Q: One target arginine touches both a loop and a helix of this 63-residue minibinder. The target is an organic solvent tolerance-like N-terminal domain-containing protein from Thermodesulfobacteriota.

Target: MNSLFAKEININSDKMEVFEDDGLAVFTGKVFAQTKDIKLWADKLYVYYIKGEAKRDIQRIVAIGGVKIEREKWKAVAGKATYFKGEEKLILEENPKVWHEKNLVEGDLITIYFNEDRSEVFSRSGGRVRVKIYEK

Starting binder: QPVANYLLFVPTGPDAPEAEALLAEYKRKVKEEGLSPEEKDAYFKKLSKLAQNSPSKNWKIVF

Structure prediction before any mutation:
């Protein structure tokens, strides 16, 4: 929700490489990433950035493999997670599940819009969306 | 005044005192003096080289 105020991400992994021509940094092997608000685990993390005049800025971050994300009262698991910094949007794919307090959401694709405090859940044709929501 | 967003990859931990010093210097200069595009690029390149060559398995992304 407040990722715009997090100016630093701390990352542990087996390896890190920067591909400047492609605007990409890759962290490989037992990746653990942490801000003050968020913890993320994955097998691999791709950080895509834009290069411009006087500028290098994160465009999107892609986590792949056994993805787990934790935030205060919010947790998610997926095979793949993509965060778009400009839109403050997170897309979860490959058996995504999201828990908020005691509420569970699962489907084929889950999109979380942090700026709007809302989520969209998509299920394939013939599939089901499962939502359980407890109001305060 | 907000600090301009500029992405840096910084190695951290006890094996990275040079990188930590460079990051601190970068942050101070951006806040107090401002930095040209060429100066920011120089910090990025030096820090990225240290990050990829670090024996540490810990990094910081600053943006």
């Amino acid at each position: 929700m407040n990722s715009l105020f997090a100016k630093e991400i701390n990352i542990n992994s087996d390896k890190m490489e920067v591909f400047e021509d492609d605007g990409l940094a890759v962290f490989t092997g037992k990746v653990f990433a942490q801000t003050k608000d968020i913890k993320l685990w994955a097998d691999k993390l791709y950080v895509y950035y834009i290069k411009g005049e006087a500028k290098r800025d994160i465009q999107r971050i892609v986590a792949i493999g056994g993805v787990k994300i934790e935030r205060e009262k919010w947790k998610a698991v997926a095979g793949k997670a993509t965060y778009f910094k400009g839109e403050e949007k997170l897309i979860l794919e490959e058996n995504p599940k999201v828990w908020h307090e005691k509420n569970l959401v699962e489907g084929d694709l889950i999109t979380i819009y942090f700026n709007e405090d809302r989520s969209e859940v998509f299920s394939r044709s013939g599939g089901r969306v499962r939502v359980k929501i407890y109001e305060k | 005044q907000p600090v301009a967003n500029y992405l840096l990859f910084v190695p951290t931990g006890p094996d990275a005192p040079e990188a930590e010093a460079l990051l601190a210097e970068y942050k101070r200069k951006v806040k107090e003096e401002g930095l040209s595009p060429e100066e920011k690029d120089a910090y990025f390149k030096k820090l990225s080289k240290l990050a990829q060559n670090s024996p540490s398995k810990n990094w910081k992304i600053v943006f």

A: That is Arg56. Elsewhere, the binder's second strand pairs with the target's backbone from Lys7 to Ser13. All structures and outcomes here are computed predictions, with no assay behind them.

Q: Call the best design so far the parent. Its Phe44 rests against target Glu20, Tyr49 and Arg56. Give me a call on F44N: keep, cut, or indifferent?

A: Cut; predicted binding worsens sharply. Asn44 only hydrogen-bonds to Arg56, and binder Asp41 loses its salt bridge to that arginine. The small amide probably cannot replace the ring's packing.

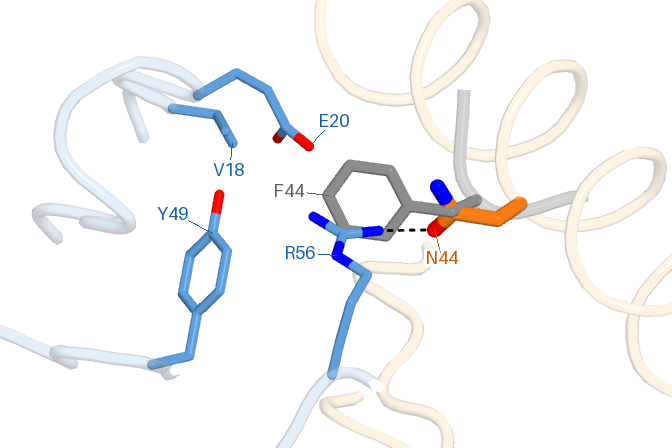
F44N, with the old side chain gray, the new one orange, and target Val18, Glu20, Tyr49 and Arg56 blue. Only one of the repeated predictions is pictured each time, with dashes for its possible hydrogen bonds; the text follows the consensus of the predictions, so the two can differ.

Q: Trp59, on the binder's second strand, touches target Ser13, Lys15, Met16 and Phe27. How does W59L fare against the parent?

A: It is predicted to fare worse. Leu59 keeps the backbone bond to target Ile11 but packs against only Met16 and Phe27. This surface may prefer a flat ring to a branched chain.

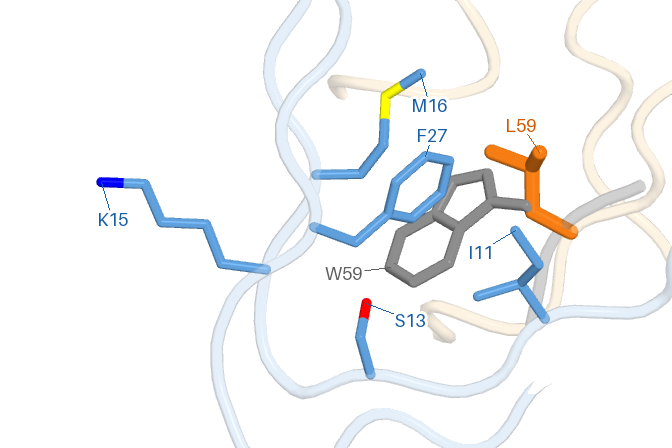
W59L beside target Ile11, Ser13, Lys15, Met16 and Phe27.

Q: Binder loop residue Asn5 leans on target Asp57. Would N5G hold the target more firmly?

A: Yes, in the prediction, and it becomes the parent. Gly5 hardly reaches Asp57, so the contacts don't explain the gain; perhaps glycine eases the loop's geometry.

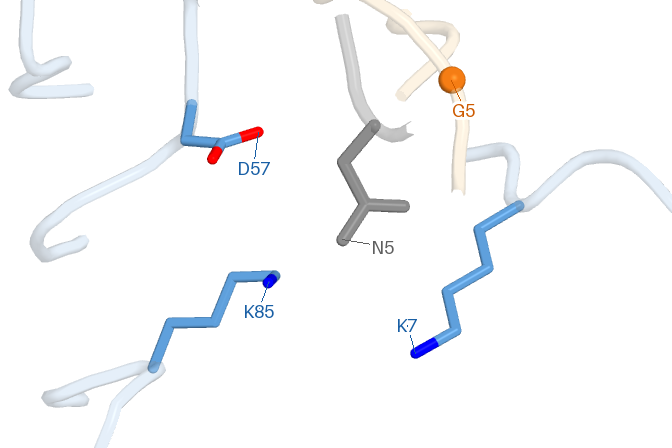
N5G with target Lys7, Asp57 and Lys85.

Q: I need a binder at least as good as the parent. Does W59Y, changing the ring over target Met16 and Phe27, clear that bar?

A: Yes, its modelled binding roughly matches, though the parent stays. Tyr59 retains both contacts and trades packing against target Ser13 and Lys15 for Ile11. A single ring apparently suffices.

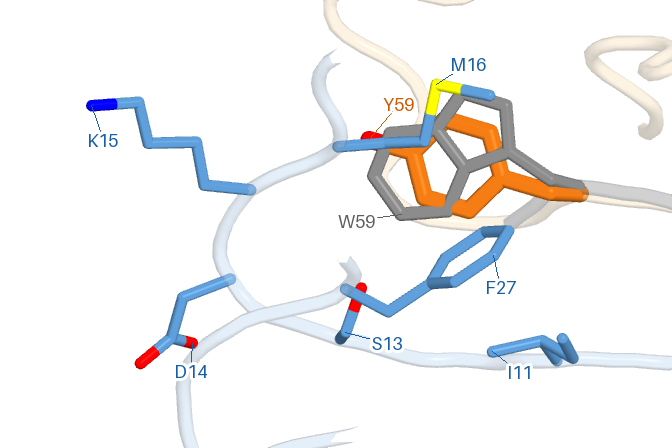
W59Y near target Ile11, Met16 and Phe27.

Q: Binder Leu7 contacts target Tyr49, Arg56 and Ile58, while binder Ile61 meets target Ile11 and Phe27. What does L7F/I61L do to affinity?

A: Predicted affinity drops steeply. Phe7 adds target Asp57, Leu61 exchanges Phe27 for target Ile9, and binder Lys27 loses its salt bridge to target Glu8. Shape may matter beyond hydrophobicity, but neither mutation is isolated.

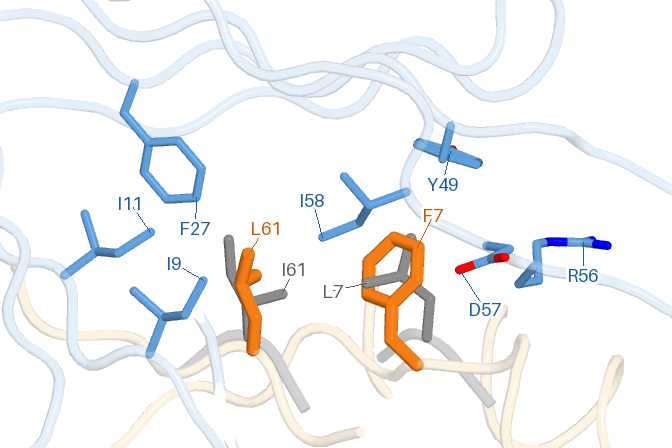
L7F/I61L among target Ile9, Ile11, Phe27, Tyr49, Arg56 and Ile58.

Q: At the binder's end, Val62 grazes target Lys7 and Glu8, and Phe63 nestles against target Lys7, Ile9, Ile58 and Lys85. Keep or cut V62R/F63Y?

A: Cut; computed binding is much weaker. Tyr63 keeps those partners, Arg62 merely brushes Lys7, and the bridge to Glu8 disappears. A hydroxyl among isoleucines or a positive charge near lysine could be responsible.

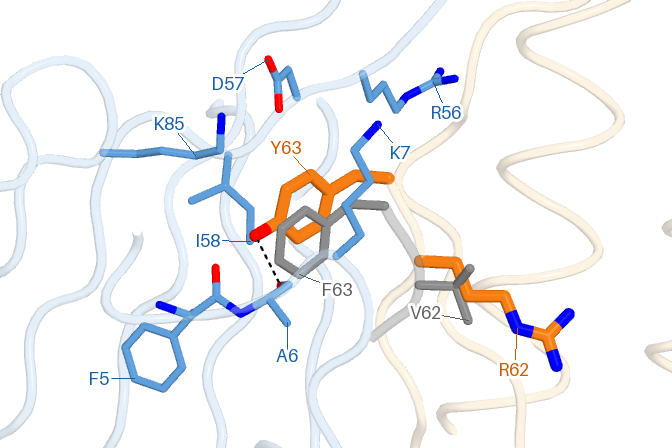
V62R/F63Y with target Lys7, Ile58 and Lys85.

Q: How does F44Y fare, adding a hydroxyl to the ring that touches target Glu20, Tyr49 and Arg56?

A: Worse, by prediction. Tyr44 hydrogen-bonds to Glu20 and Arg56 but leaves Tyr49. The new bonds seemingly don't repay the lost aromatic packing.

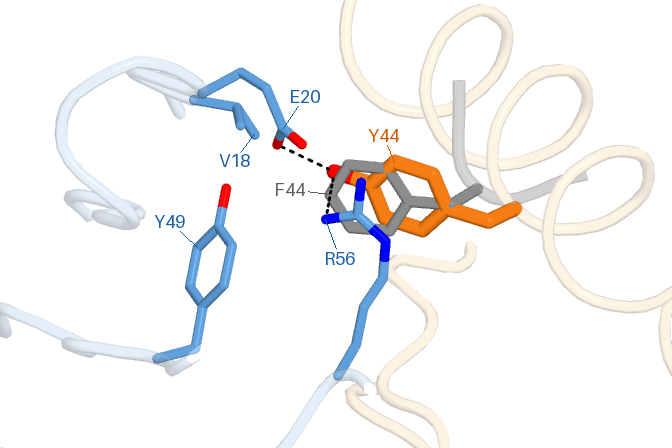
F44Y beside target Val18, Glu20, Tyr49 and Arg56.

Q: Phe9, on the binder's first strand, covers target Met16, Ala25 and Tyr49. Binder Asp41 pairs with target Arg56 but sits near the like-charged Glu20. Would F9W/D41T grip more firmly?

A: No, the modelled grip is far weaker. Trp9 adds target Val47, Thr41 gives up the salt bridge, and binder Phe44 leaves Glu20 and Tyr49. Crowding, the missing charge, or both may be the cause.

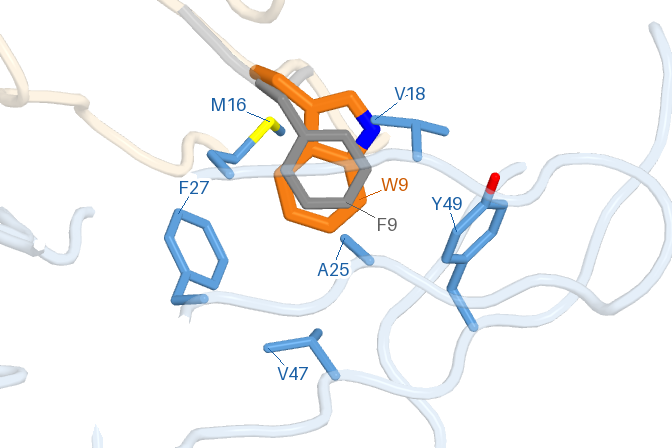
F9W among target Met16, Ala25, Val47 and Tyr49.

Q: Back to binder Trp59, against target Ser13, Lys15, Met16 and Phe27. Is W59F at least as good as the parent?

A: Yes, it surpasses the parent in predicted binding and is carried forward. Phe59 packs against just Met16 and Phe27, and binder Gln52 now reaches Met16. Leucine has the same partners, so a compact ring probably fits them better.

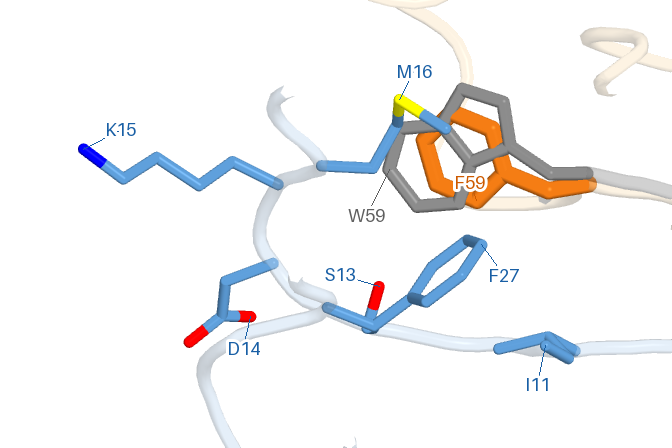
W59F near target Ile11, Met16 and Phe27.

Q: Binder Phe9 now touches target Met16, Ala25, Val47 and Tyr49, and binder Phe63 still meets target Ile9 and Ile58. Evaluate F9I/F63W.

A: Expected affinity falls greatly. Ile9 in the binder retains only Met16, while Trp63 spreads onto target Phe5, Ala6 and Glu8. Lost packing at position 9 is a plausible cause, though tryptophan's bulk may contribute.

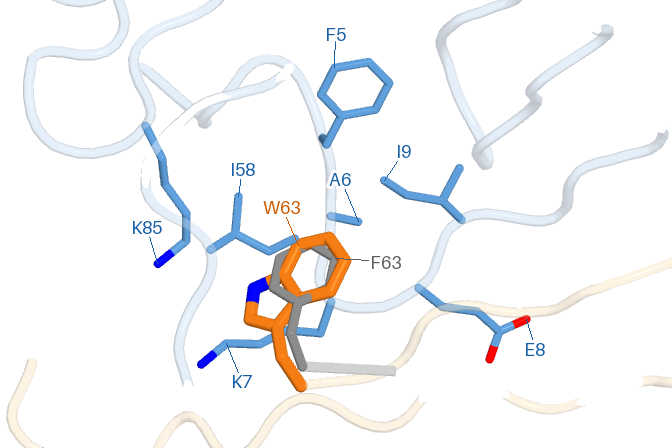
F63W with target Phe5, Ala6, Lys7, Glu8, Ile9 and Ile58.

Q: Binder Tyr6 lies against target Lys55 and hydrogen-bonds to Arg56; binder Pro11 has no lasting target contact. What is your call on Y6D/P11A?

A: Keep; predicted binding improves, making this the parent. Asp6 touches Lys55 and bonds to Arg56's backbone, which binder Leu7 releases. Binder Asp41 gains a salt bridge to target Lys51. An acid plausibly suits this basic stretch, but the credit cannot be divided between the mutations.

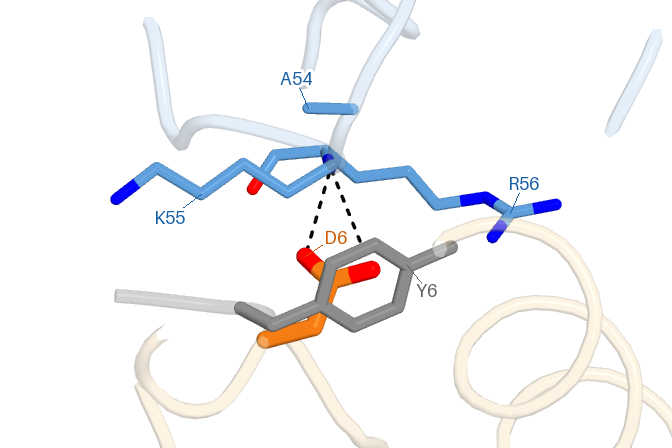
Y6D beside target Ala54, Lys55 and Arg56.

Q: Val30, in the binder's first helix, makes no consistent contact with the target. How does V30N compare?

A: About equally in the predictions, so the parent stays. Asn30 also stays clear, which may be why, although binder Asp6 loses its hydrogen bond and binder Phe9 leaves target Met16.

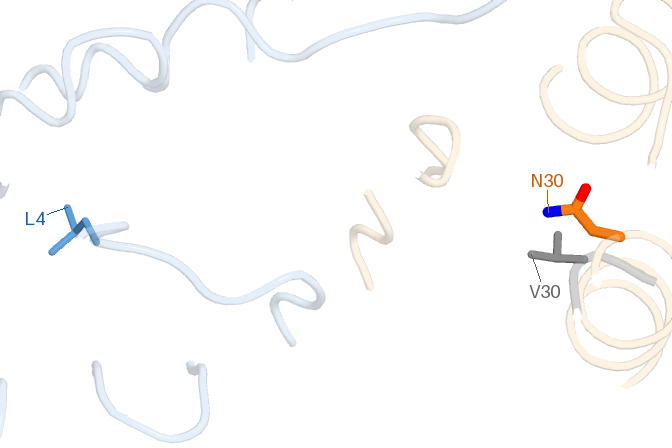
V30N with target Leu4.

Q: Binder Asp6 engages target Lys55 and Arg56, and Gln52, in the binder's second helix, lies along target Met16, Glu17 and Val18. Would D6F/Q52E hold on more firmly?

A: No, less firmly, as modelled. Glu52 preserves its contacts, but Phe6 lacks the bond to Arg56, and the bridge to target Lys51 goes. Removing the loop's acid or placing one beside Glu17 could each hurt.

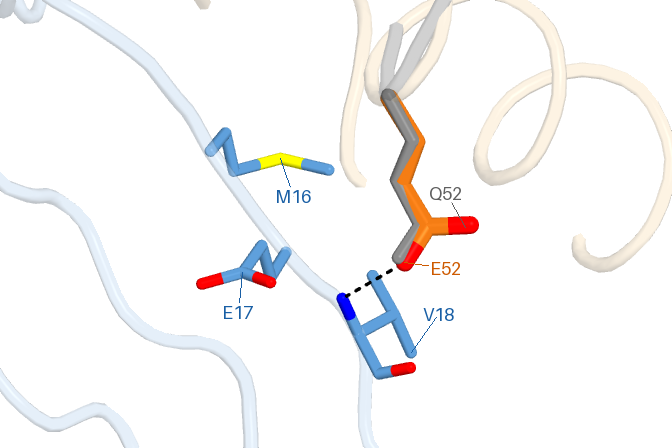
Q52E along target Met16, Glu17 and Val18.

Q: Binder Phe59 currently touches target Lys15, Met16 and Phe27. Does F59Y measure up to the parent?

A: Yes, it about matches in computed binding, without replacing it. The contacts are unchanged, suggesting the hydroxyl is tolerated here.

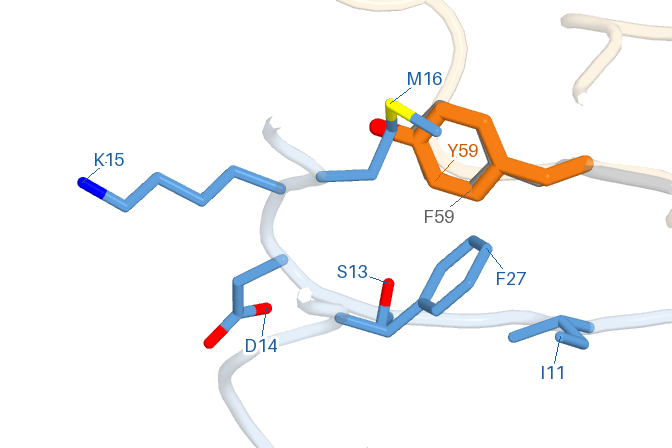
F59Y near target Lys15, Met16 and Phe27.

Q: Binder Phe44 now meets target Val18 as well as Glu20, Tyr49 and Arg56. How does F44Q affect affinity?

A: Predicted affinity decreases sharply. Gln44 holds only Arg56, through packing and a hydrogen bond. Every substitution here loses Tyr49, which suggests that contact matters.

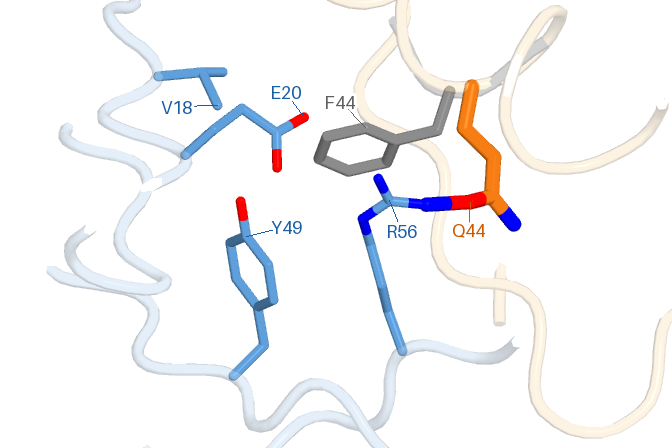
F44Q beside target Val18, Glu20, Tyr49 and Arg56.

Q: D6L/F59E replaces the acid by target Lys55 and the ring over target Met16 and Phe27. Keep, cut, or indifferent?

A: Cut; predicted binding is far worse. This mutant cannot be placed reliably on the target, so its contacts are unknown. Burying a charge against nonpolar residues is probably costly, though Leu6 may share the blame.

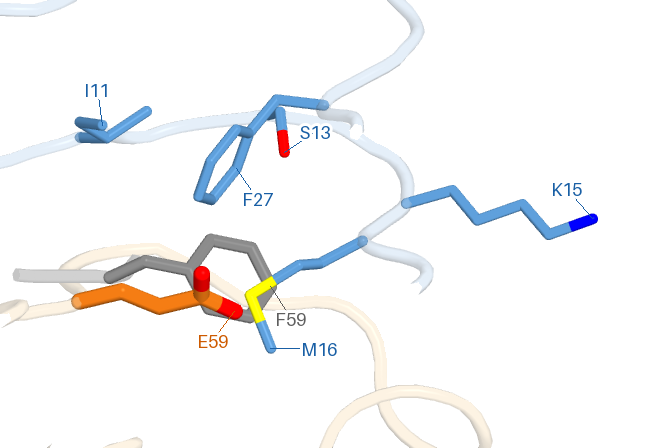
F59E with target Ile11, Ser13, Lys15, Met16 and Phe27.

Q: Which design comes out best overall?

A: The one carrying N5G/Y6D/P11A/W59F. It is predicted to bind far better than the start, with a confidently modelled interface.

Its sequence: QPVAGDLLFVATGPDAPEAEALLAEYKRKVKEEGLSPEEKDAYFKKLSKLAQNSPSKNFKIVF

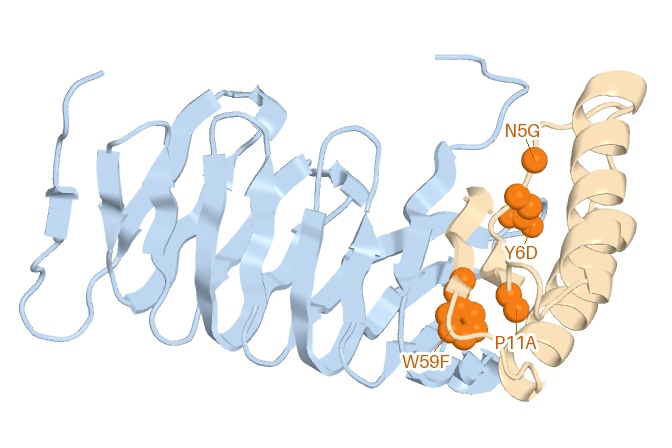
The final complex, with the target pale blue, the binder pale orange, and side chains that differ from the start as orange spheres.

Q: What does this target want from a binder?

A: The predictions favor a paired strand bearing well-fitted nonpolar side chains: binder Phe59 over target Met16 and Phe27, followed by binder Ile61 and Phe63. Position 59 prefers a ring, with tyrosine close to phenylalanine. Position 44 is stricter, favoring phenylalanine against target Tyr49 and Arg56 over tyrosine and especially over amides.

They also favor glycine at binder position 5 and, as a pair, Asp6 and Ala11. Binder Leu7, Phe9, Asp41, Gln52, Ile61 and Phe63 look best left alone, though that evidence comes only from double mutants. Avoid trading ring packing for hydrogen bonds, and don't assume that a bigger side chain helps because it touches more of the target.